# Designing a nanobody against a Collinsella aerofaciens SMI1/KNR4 family protein

The target, an SMI1/KNR4 family protein from Collinsella aerofaciens: MSDVYQGLSGLPNFRCLGAADSGAITEAEAKLGLSFSKEYRSYLESCSFASVNGHELTGICKSPRLDVVGATRAERGNWPDIDPAWYVLERTGVDGIVAWQDADGIVYFSIPGSGYMVVCDSLLEYVKR

The starting nanobody, numbered sequentially rather than by an antibody scheme: EVQLLESGGGLVQAGDSLRLSCAASGRTGRLLVMGWFRQAPGKEREFVAAINARLGNTYYADSVKGRFTISRDNAKNTVYLQMNSLKPEDTAIYYCAASTSFNGNTVADKDEYDYWGQGTQVTVSS

Computed backbone of the complex, before any changes:
């Protein structure tokens, strides 16, 4: 089991759908023109989608709201100055805030009226909030 | 934590050029903006220039547009301020600043910056 999966599974209300195919993960990276962090890729290799500790993470799934390609494309349209290397980690549903991640695993918020800010350094750290 | 260290200040004559450097160390991968402010004796610290650390967009105070250029060397985590056509009113302590947040509408606001260097003196004689 990956370290990411073990960390997620130890948190409250963990739900995980089956692993995403490696080809589907690579295709998602290609469609978005970016690289996923090692942590996010490992997460997808264990869970095509997960919810945990009050968070609904993006993944590889049929729902456009939760699919990482669909969610990232939609939010790039809402945030014209977003770094094209960032992908949506969670559409929080709170005050229009969107959580993004980059290839190094750094997590950011985009906040209406307030711009962008670093939140934390990893997916695991993010979901513990 | 991030540490910023300015260098390149000095005494020059009006019309001269000078290049300031700001070396960032520590957890620099989290920086979203770096920039320069200056403070003349008896005046408030004022915005000079800034650069978005991810996208490279640049911002300038009106008083320095066309004369000063901000640039960045990502490999060395260093930001430069090329100051051309210097005037006596450019005399100030120049401070490097950085932040892990970015808002293009408030980039000139000193309160938006989390990290500051100790400053380097630039003196322009007439």
């Amino acid at each position: 089991m990956s370290d990411v999966y073990q960390g997620l599974s130890g948190l409250p209300n963990f739900r995980c759908l089956g692993a995403a195919d490696s080809g589907a993960i690579t295709e998602a990276e290609a469609k978005l023109g970016l690289s996923f962090s090692k942590e996010y890729r490992s997460y997808l290799e264990s869970c095509s989608f997960a919810s945990v500790n009050g968070h609904e993470l993006t993944g590889i799934c049929k729902s456009p709201r939760l699919d990482v390609v669909g969610a990232t494309r939609a939010e790039r349209g809402n945030w014209p100055d977003i770094d094209p290397a960032w992908y949506v980690l969670e559409r929080t549903g709170v005050d229009g805030i969107v959580a993004w991640q980059d290839a190094d695993g750094i997590v950011y918020f985009s906040i209406p009226g307030s711009g962008y800010m670093v939140v934390c350094d990893s997916l695991l750290e993010y979901v513990k909030r | 934590e991030v540490q910023l260290l300015e260098s390149g200040g000095g005494l020059v004559q009006a019309g001269d050029s000078l290049r300031l450097s700001c070396a960032a160390s520590g957890r620099t991968g989290r920086l979203l903006v770096m920039g320069w402010f200056r403070q003349a004796p008896g005046k408030e610290r004022e915005f000079v220039a800034a650069i978005n650390a991810r996208l490279g967009n640049t911002y300038y105070a009106d008083s320095v547009k066309g004369r000063f250029t901000i640039s960045r060397d990502n490999a060395k985590n260093t930001v430069y301020l090329q100051m051309n056509s210097l005037k006596p009113e450019d005399t100030a302590i120049y401070y490097c600043a950085a932040s892990t947040s970015f808002n293009g509408n408030t980039v000139a606001d000193k309160d938006e910056y989390d990290y500051w260097g100790q400053g380097t003196q630039v003196t322009v004689s007439s």

Every structure and outcome here is a computed prediction, not a laboratory measurement.

## 1. R30H

How does the R30H variant bind compared with the starting design, our first incumbent? It is predicted to bind about as well, so the incumbent stays.

In the binder's CDR1, R30 rests against target V118 and forms a salt bridge with target D121. Histidine keeps the V118 contact, hydrogen-bonds to D121 and also touches target I106, while binder R54 picks up packing on target W86. A polar link to D121 may be enough here.

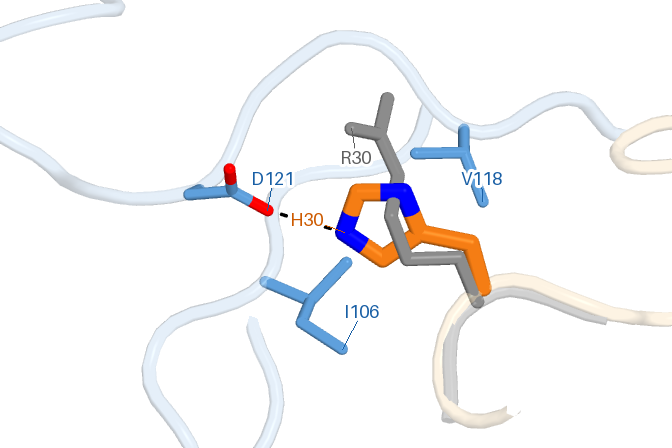
R30H beside target I106, V118 and D121, with the old side chain gray, the new one orange and target residues blue, as in all the close-ups. The close-ups each come from a single predicted structure, whose polar contacts are dashed; some don't hold up in repeat predictions, and the text doesn't count them.

## 2. N103Q

What is the expected effect of N103Q? It is expected to diminish binding greatly, and the incumbent stays.

N103, in the binder's CDR3, hydrogen-bonds to the backbone of target G113 and lies against target S114. With glutamine, no reliable bound structure emerges. The amide is the same but sits one carbon farther out, which suggests that reach matters at this spot.

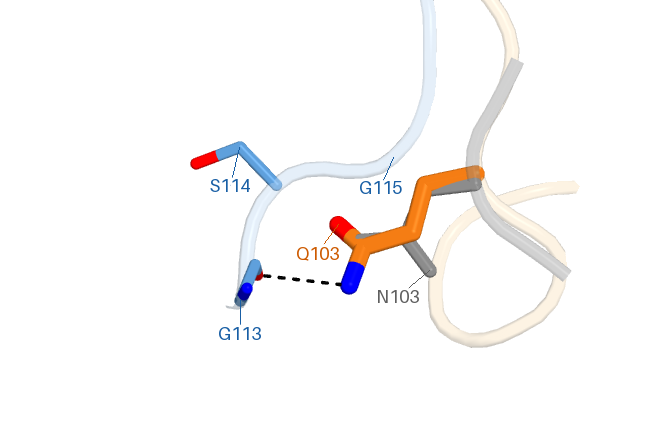
N103Q with target G113, S114 and G115.

## 3. R54V

How would R54V change the interaction with the target? It is predicted to weaken it severely, so R54 remains.

From the binder's CDR2, R54 makes a salt bridge with target D102 and a hydrogen bond to target Y108. The valine design cannot be placed on the target with confidence. A short, uncharged side chain probably suits this acidic patch poorly.

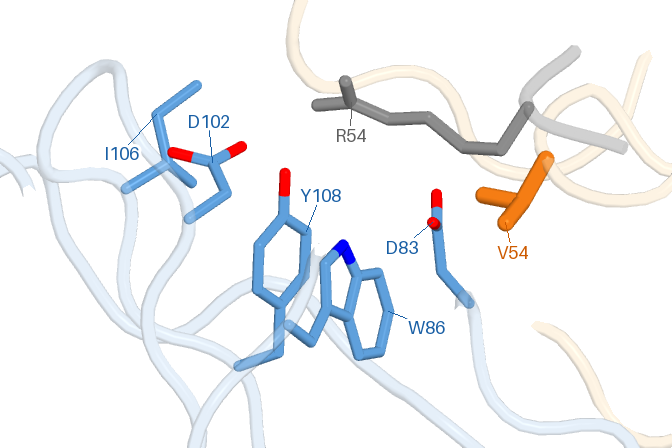
R54V with target D83, W86, D102, I106 and Y108.

## 4. T100I

Is T100I good or bad news for binding? Bad news: predicted binding falls, and the change is dropped.

T100, in the binder's CDR3, packs against target V118, and their backbones share a hydrogen bond. Isoleucine preserves both interactions, so the contacts do not explain the decline.

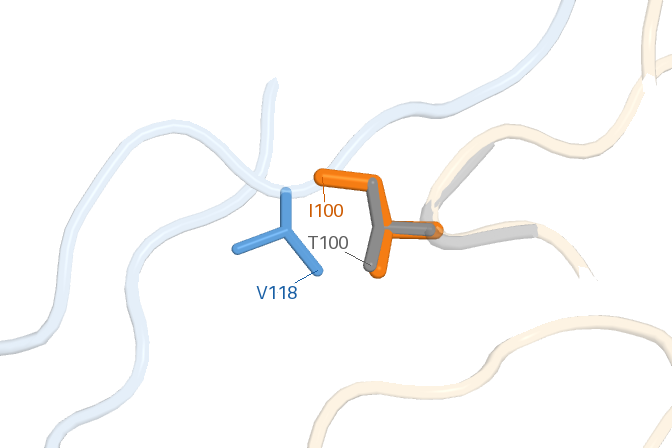
T100I with target V118.

## 5. L55Y

Is L55Y expected to enhance or reduce affinity? It is expected to reduce it sharply, and the incumbent holds.

L55, in the binder's CDR2, leans on D83 in a target loop. Tyrosine leaves the design without a dependable pose. Its large, rigid ring may not fit where leucine does.

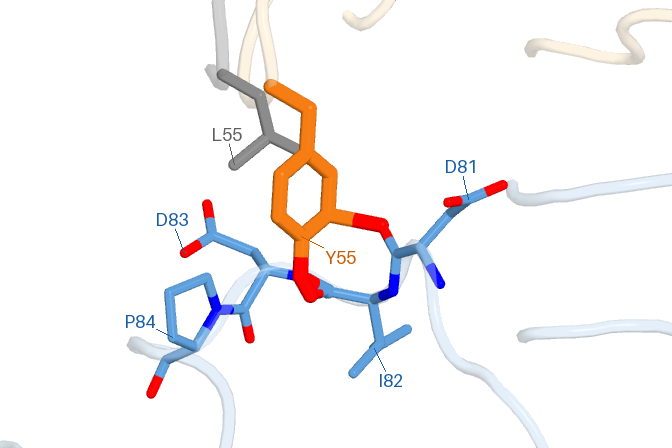
L55Y with target D81, I82, D83 and P84.

## 6. F102L

True or false: relative to the incumbent, F102L would favor binding? False; it is predicted to disfavor binding, so F102 stays.

This binder CDR3 residue makes a backbone-to-backbone hydrogen bond with target Y116, and leucine makes it too. The contacts leave the loss unexplained, though an aromatic ring may sit better beside the target's tyrosine.

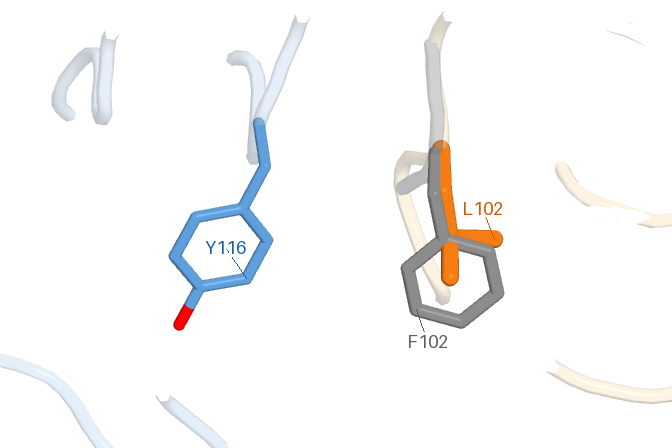
F102L with target Y116.

## 7. L55R

How does the L55R variant bind compared with the incumbent? It is predicted to bind more weakly and is set aside.

Binder L55 packs on target D83, whereas arginine packs on target D81 and hydrogen-bonds to the backbone of target I82. Despite the nearby aspartates, it forms no salt bridge. The new contacts apparently do not make up for leucine's fit.

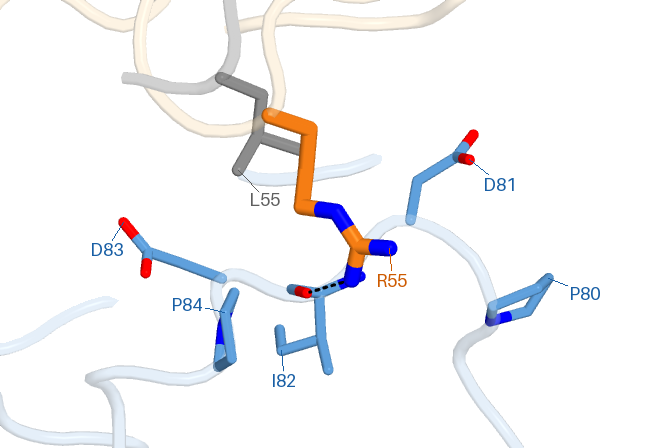
L55R with target P80, D81, I82, D83 and P84.

## 8. G29N

What is the expected effect of G29N? It is expected to enhance binding, and this design becomes the incumbent.

G29, in the binder's CDR1, only grazes target I106. Asparagine supplies a side chain that packs against it. The benefit plausibly comes from covering more of this hydrophobic strand residue.

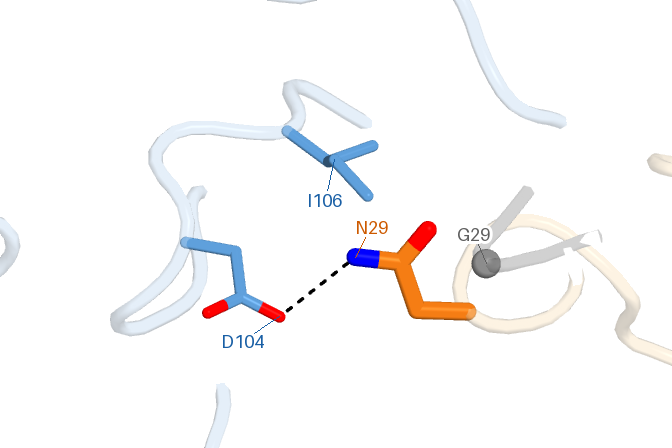
G29N with target D104 and I106.

## 9. F102Y

How would F102Y change the interaction? The prediction is that it would make little difference, so the G29N design remains the incumbent.

In this incumbent, binder F102 packs against target Y116 as well as bonding to its backbone. Tyrosine does both. Since leucine fares worse, the ring seems to be what counts, with the hydroxyl merely tolerated.

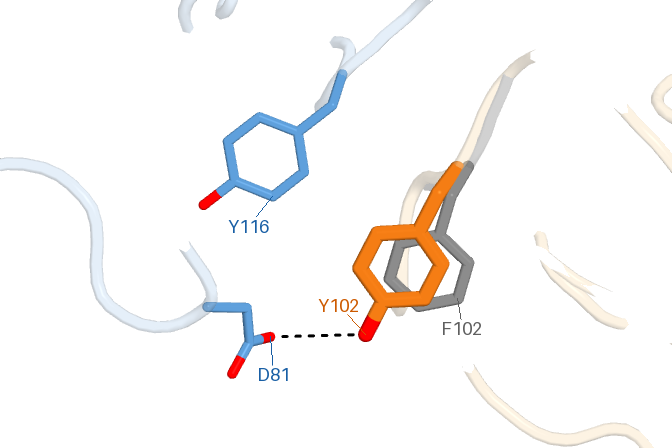
F102Y with target D81 and Y116.

## 10. L32D

Is L32D good or bad news for binding? Very bad news: predicted binding drops steeply, and L32 is kept.

L32, in the binder's CDR1, nestles among target W86, Y108, Y116 and M117. The aspartate design yields no trustworthy complex. Burying a charge among these aromatic and nonpolar side chains would likely cost hydration and give little back.

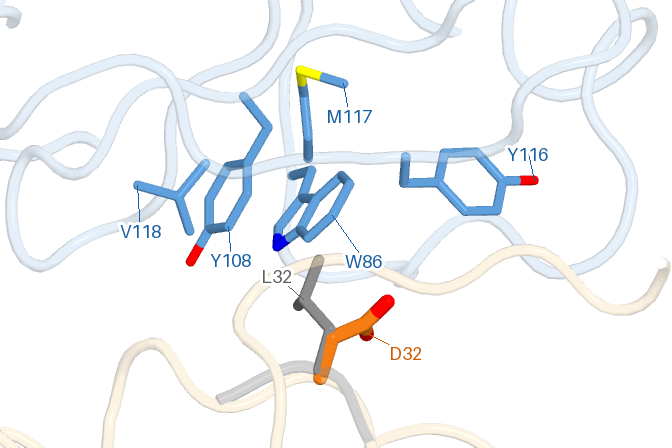
L32D, laid onto the earlier design's pose, with target W86, Y108, Y116, M117 and V118.

## 11. R27F

Is R27F expected to enhance or reduce affinity? It is expected to reduce it greatly, so the incumbent stands.

R27, in the binder's CDR1, forms a salt bridge with target D121. Phenylalanine makes no lasting contact with the target. The lost charge pair is the likely cause, and binder R30, which also pairs with D121 in the incumbent, seems unable to compensate.

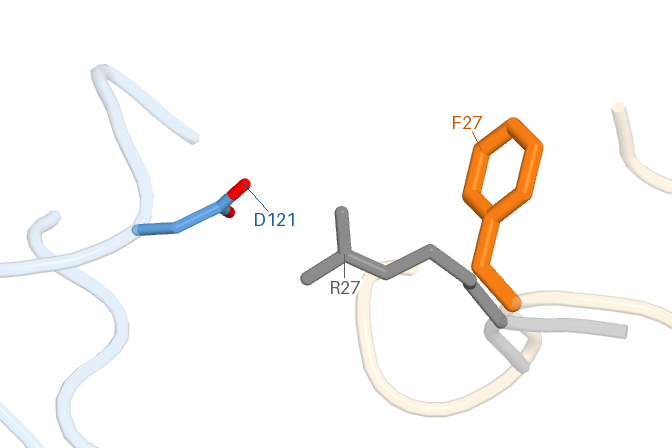
R27F with target D121.

## 12. R54K

True or false: relative to the incumbent, R54K would favor binding? True, according to the prediction, and R54K joins G29N in the new incumbent.

Binder R54 by now forms salt bridges with target D83 and D102 and a hydrogen bond to target Y108. Lysine only brushes target D83, W86 and Y108, so the contacts do not account for the gain. Given the result with valine, this position may need a long, positive side chain near the aspartates more than any particular bond.

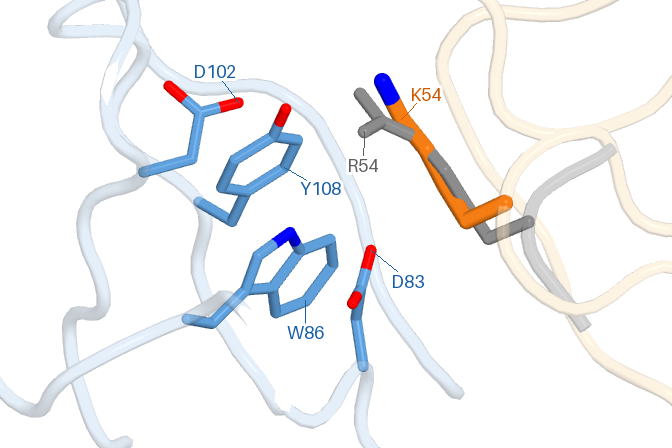
R54K with target D83, W86, D102 and Y108.

## 13. L32K

How does the L32K variant bind compared with the incumbent? It is predicted to bind far more weakly and is discarded.

Binder L32 still sits against target W86, Y108, Y116 and M117, and with lysine no convincing pose is found. Charges of both signs fare badly here, which points to a need for nonpolar packing.

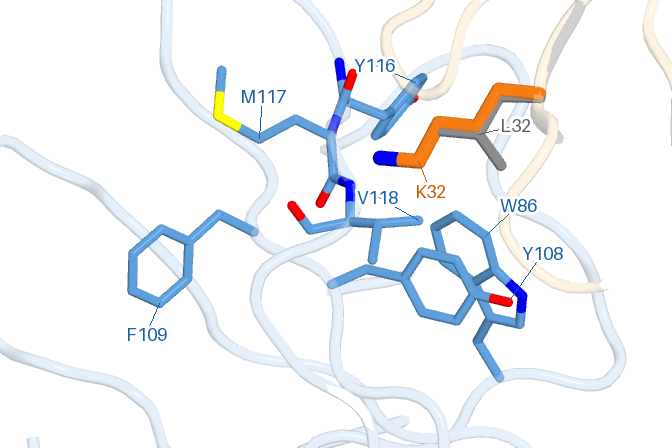
L32K, laid onto the earlier design's pose, with target W86, Y108, F109, Y116, M117 and V118.

## 14. N52R

What is the expected effect of N52R? It is expected to enhance binding, and the incumbent now carries G29N, R54K and N52R.

N52, in the binder's CDR2, has no consistent contact with the target. Arginine reaches target D81, forming a salt bridge and a hydrogen bond to its backbone. Meanwhile, binder F102 regains packing on target Y116, and binder L55 gives up a contact with D81. The new charge pair probably drives the gain.

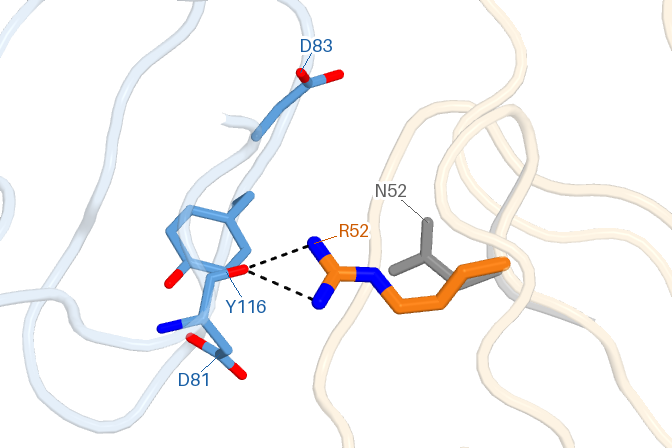
N52R with target D81, D83 and Y116.

## 15. L55G

How would L55G change the interaction? It is predicted to weaken it drastically, so the incumbent is unchanged.

Binder L55 packs on target D83, while glycine, with no side chain, keeps no stable hold on the target and may also loosen the loop. Taken with tyrosine and arginine, this suggests a preference for a medium-sized aliphatic residue.

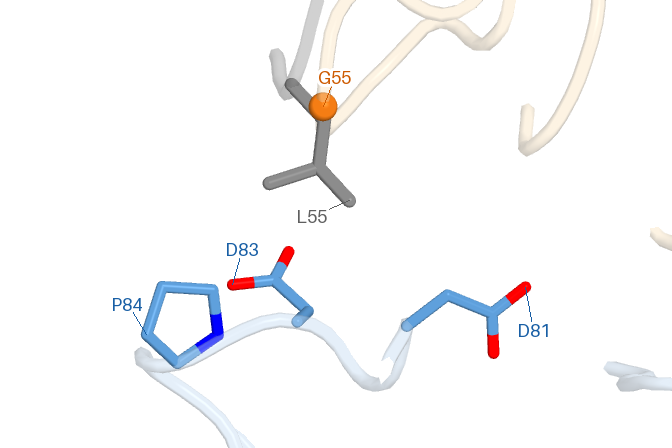
L55G with target D81, D83 and P84.

## What the predictions favor

The best design combines G29N, N52R and R54K. It is predicted to bind far better than the starting nanobody, and its interface is modelled with confidence.

Its sequence: EVQLLESGGGLVQAGDSLRLSCAASGRTNRLLVMGWFRQAPGKEREFVAAIRAKLGNTYYADSVKGRFTISRDNAKNTVYLQMNSLKPEDTAIYYCAASTSFNGNTVADKDEYDYWGQGTQVTVSS

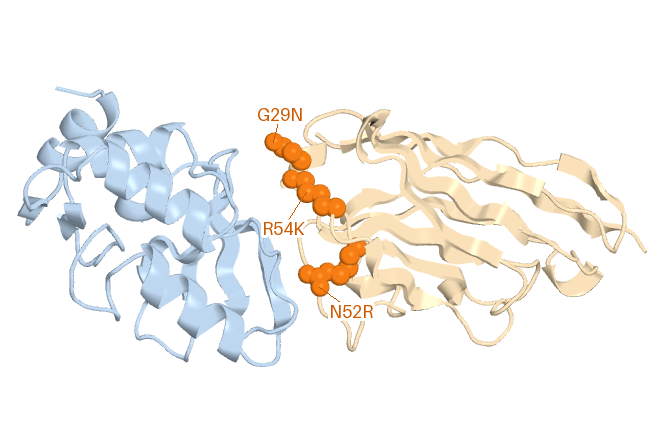
The whole final complex, with the target pale blue, the binder pale orange and the side chains that differ from the start as orange spheres.

The predictions favor a binder that covers the target's hydrophobic strand surface. Binder L32 fills the patch formed by target W86, Y108, Y116 and M117, and N29 adds packing on target I106. CDR3 runs along the target's strand, with binder T100 and F102 bonded to the backbones of target V118 and Y116, and binder S101 and N103 resting on target M117 and S114. Binder position 102 does best with an aromatic ring, either phenylalanine or tyrosine.

Around this core, the target's aspartates favor positive partners: binder R27 for target D121, and binder R52 for target D81. Binder position 30 accepts arginine or histidine, and position 54 prefers lysine to arginine. Charge does not help everywhere, however, since binder position 55 favors leucine even against target D83.

The changes to avoid in the binder are a charge at 32, phenylalanine at 27, valine at 54, leucine at 102, and tyrosine, arginine or glycine at 55. Even the modest enlargements T100I and N103Q lower predicted binding, so threonine and asparagine remain the favored residues at those positions.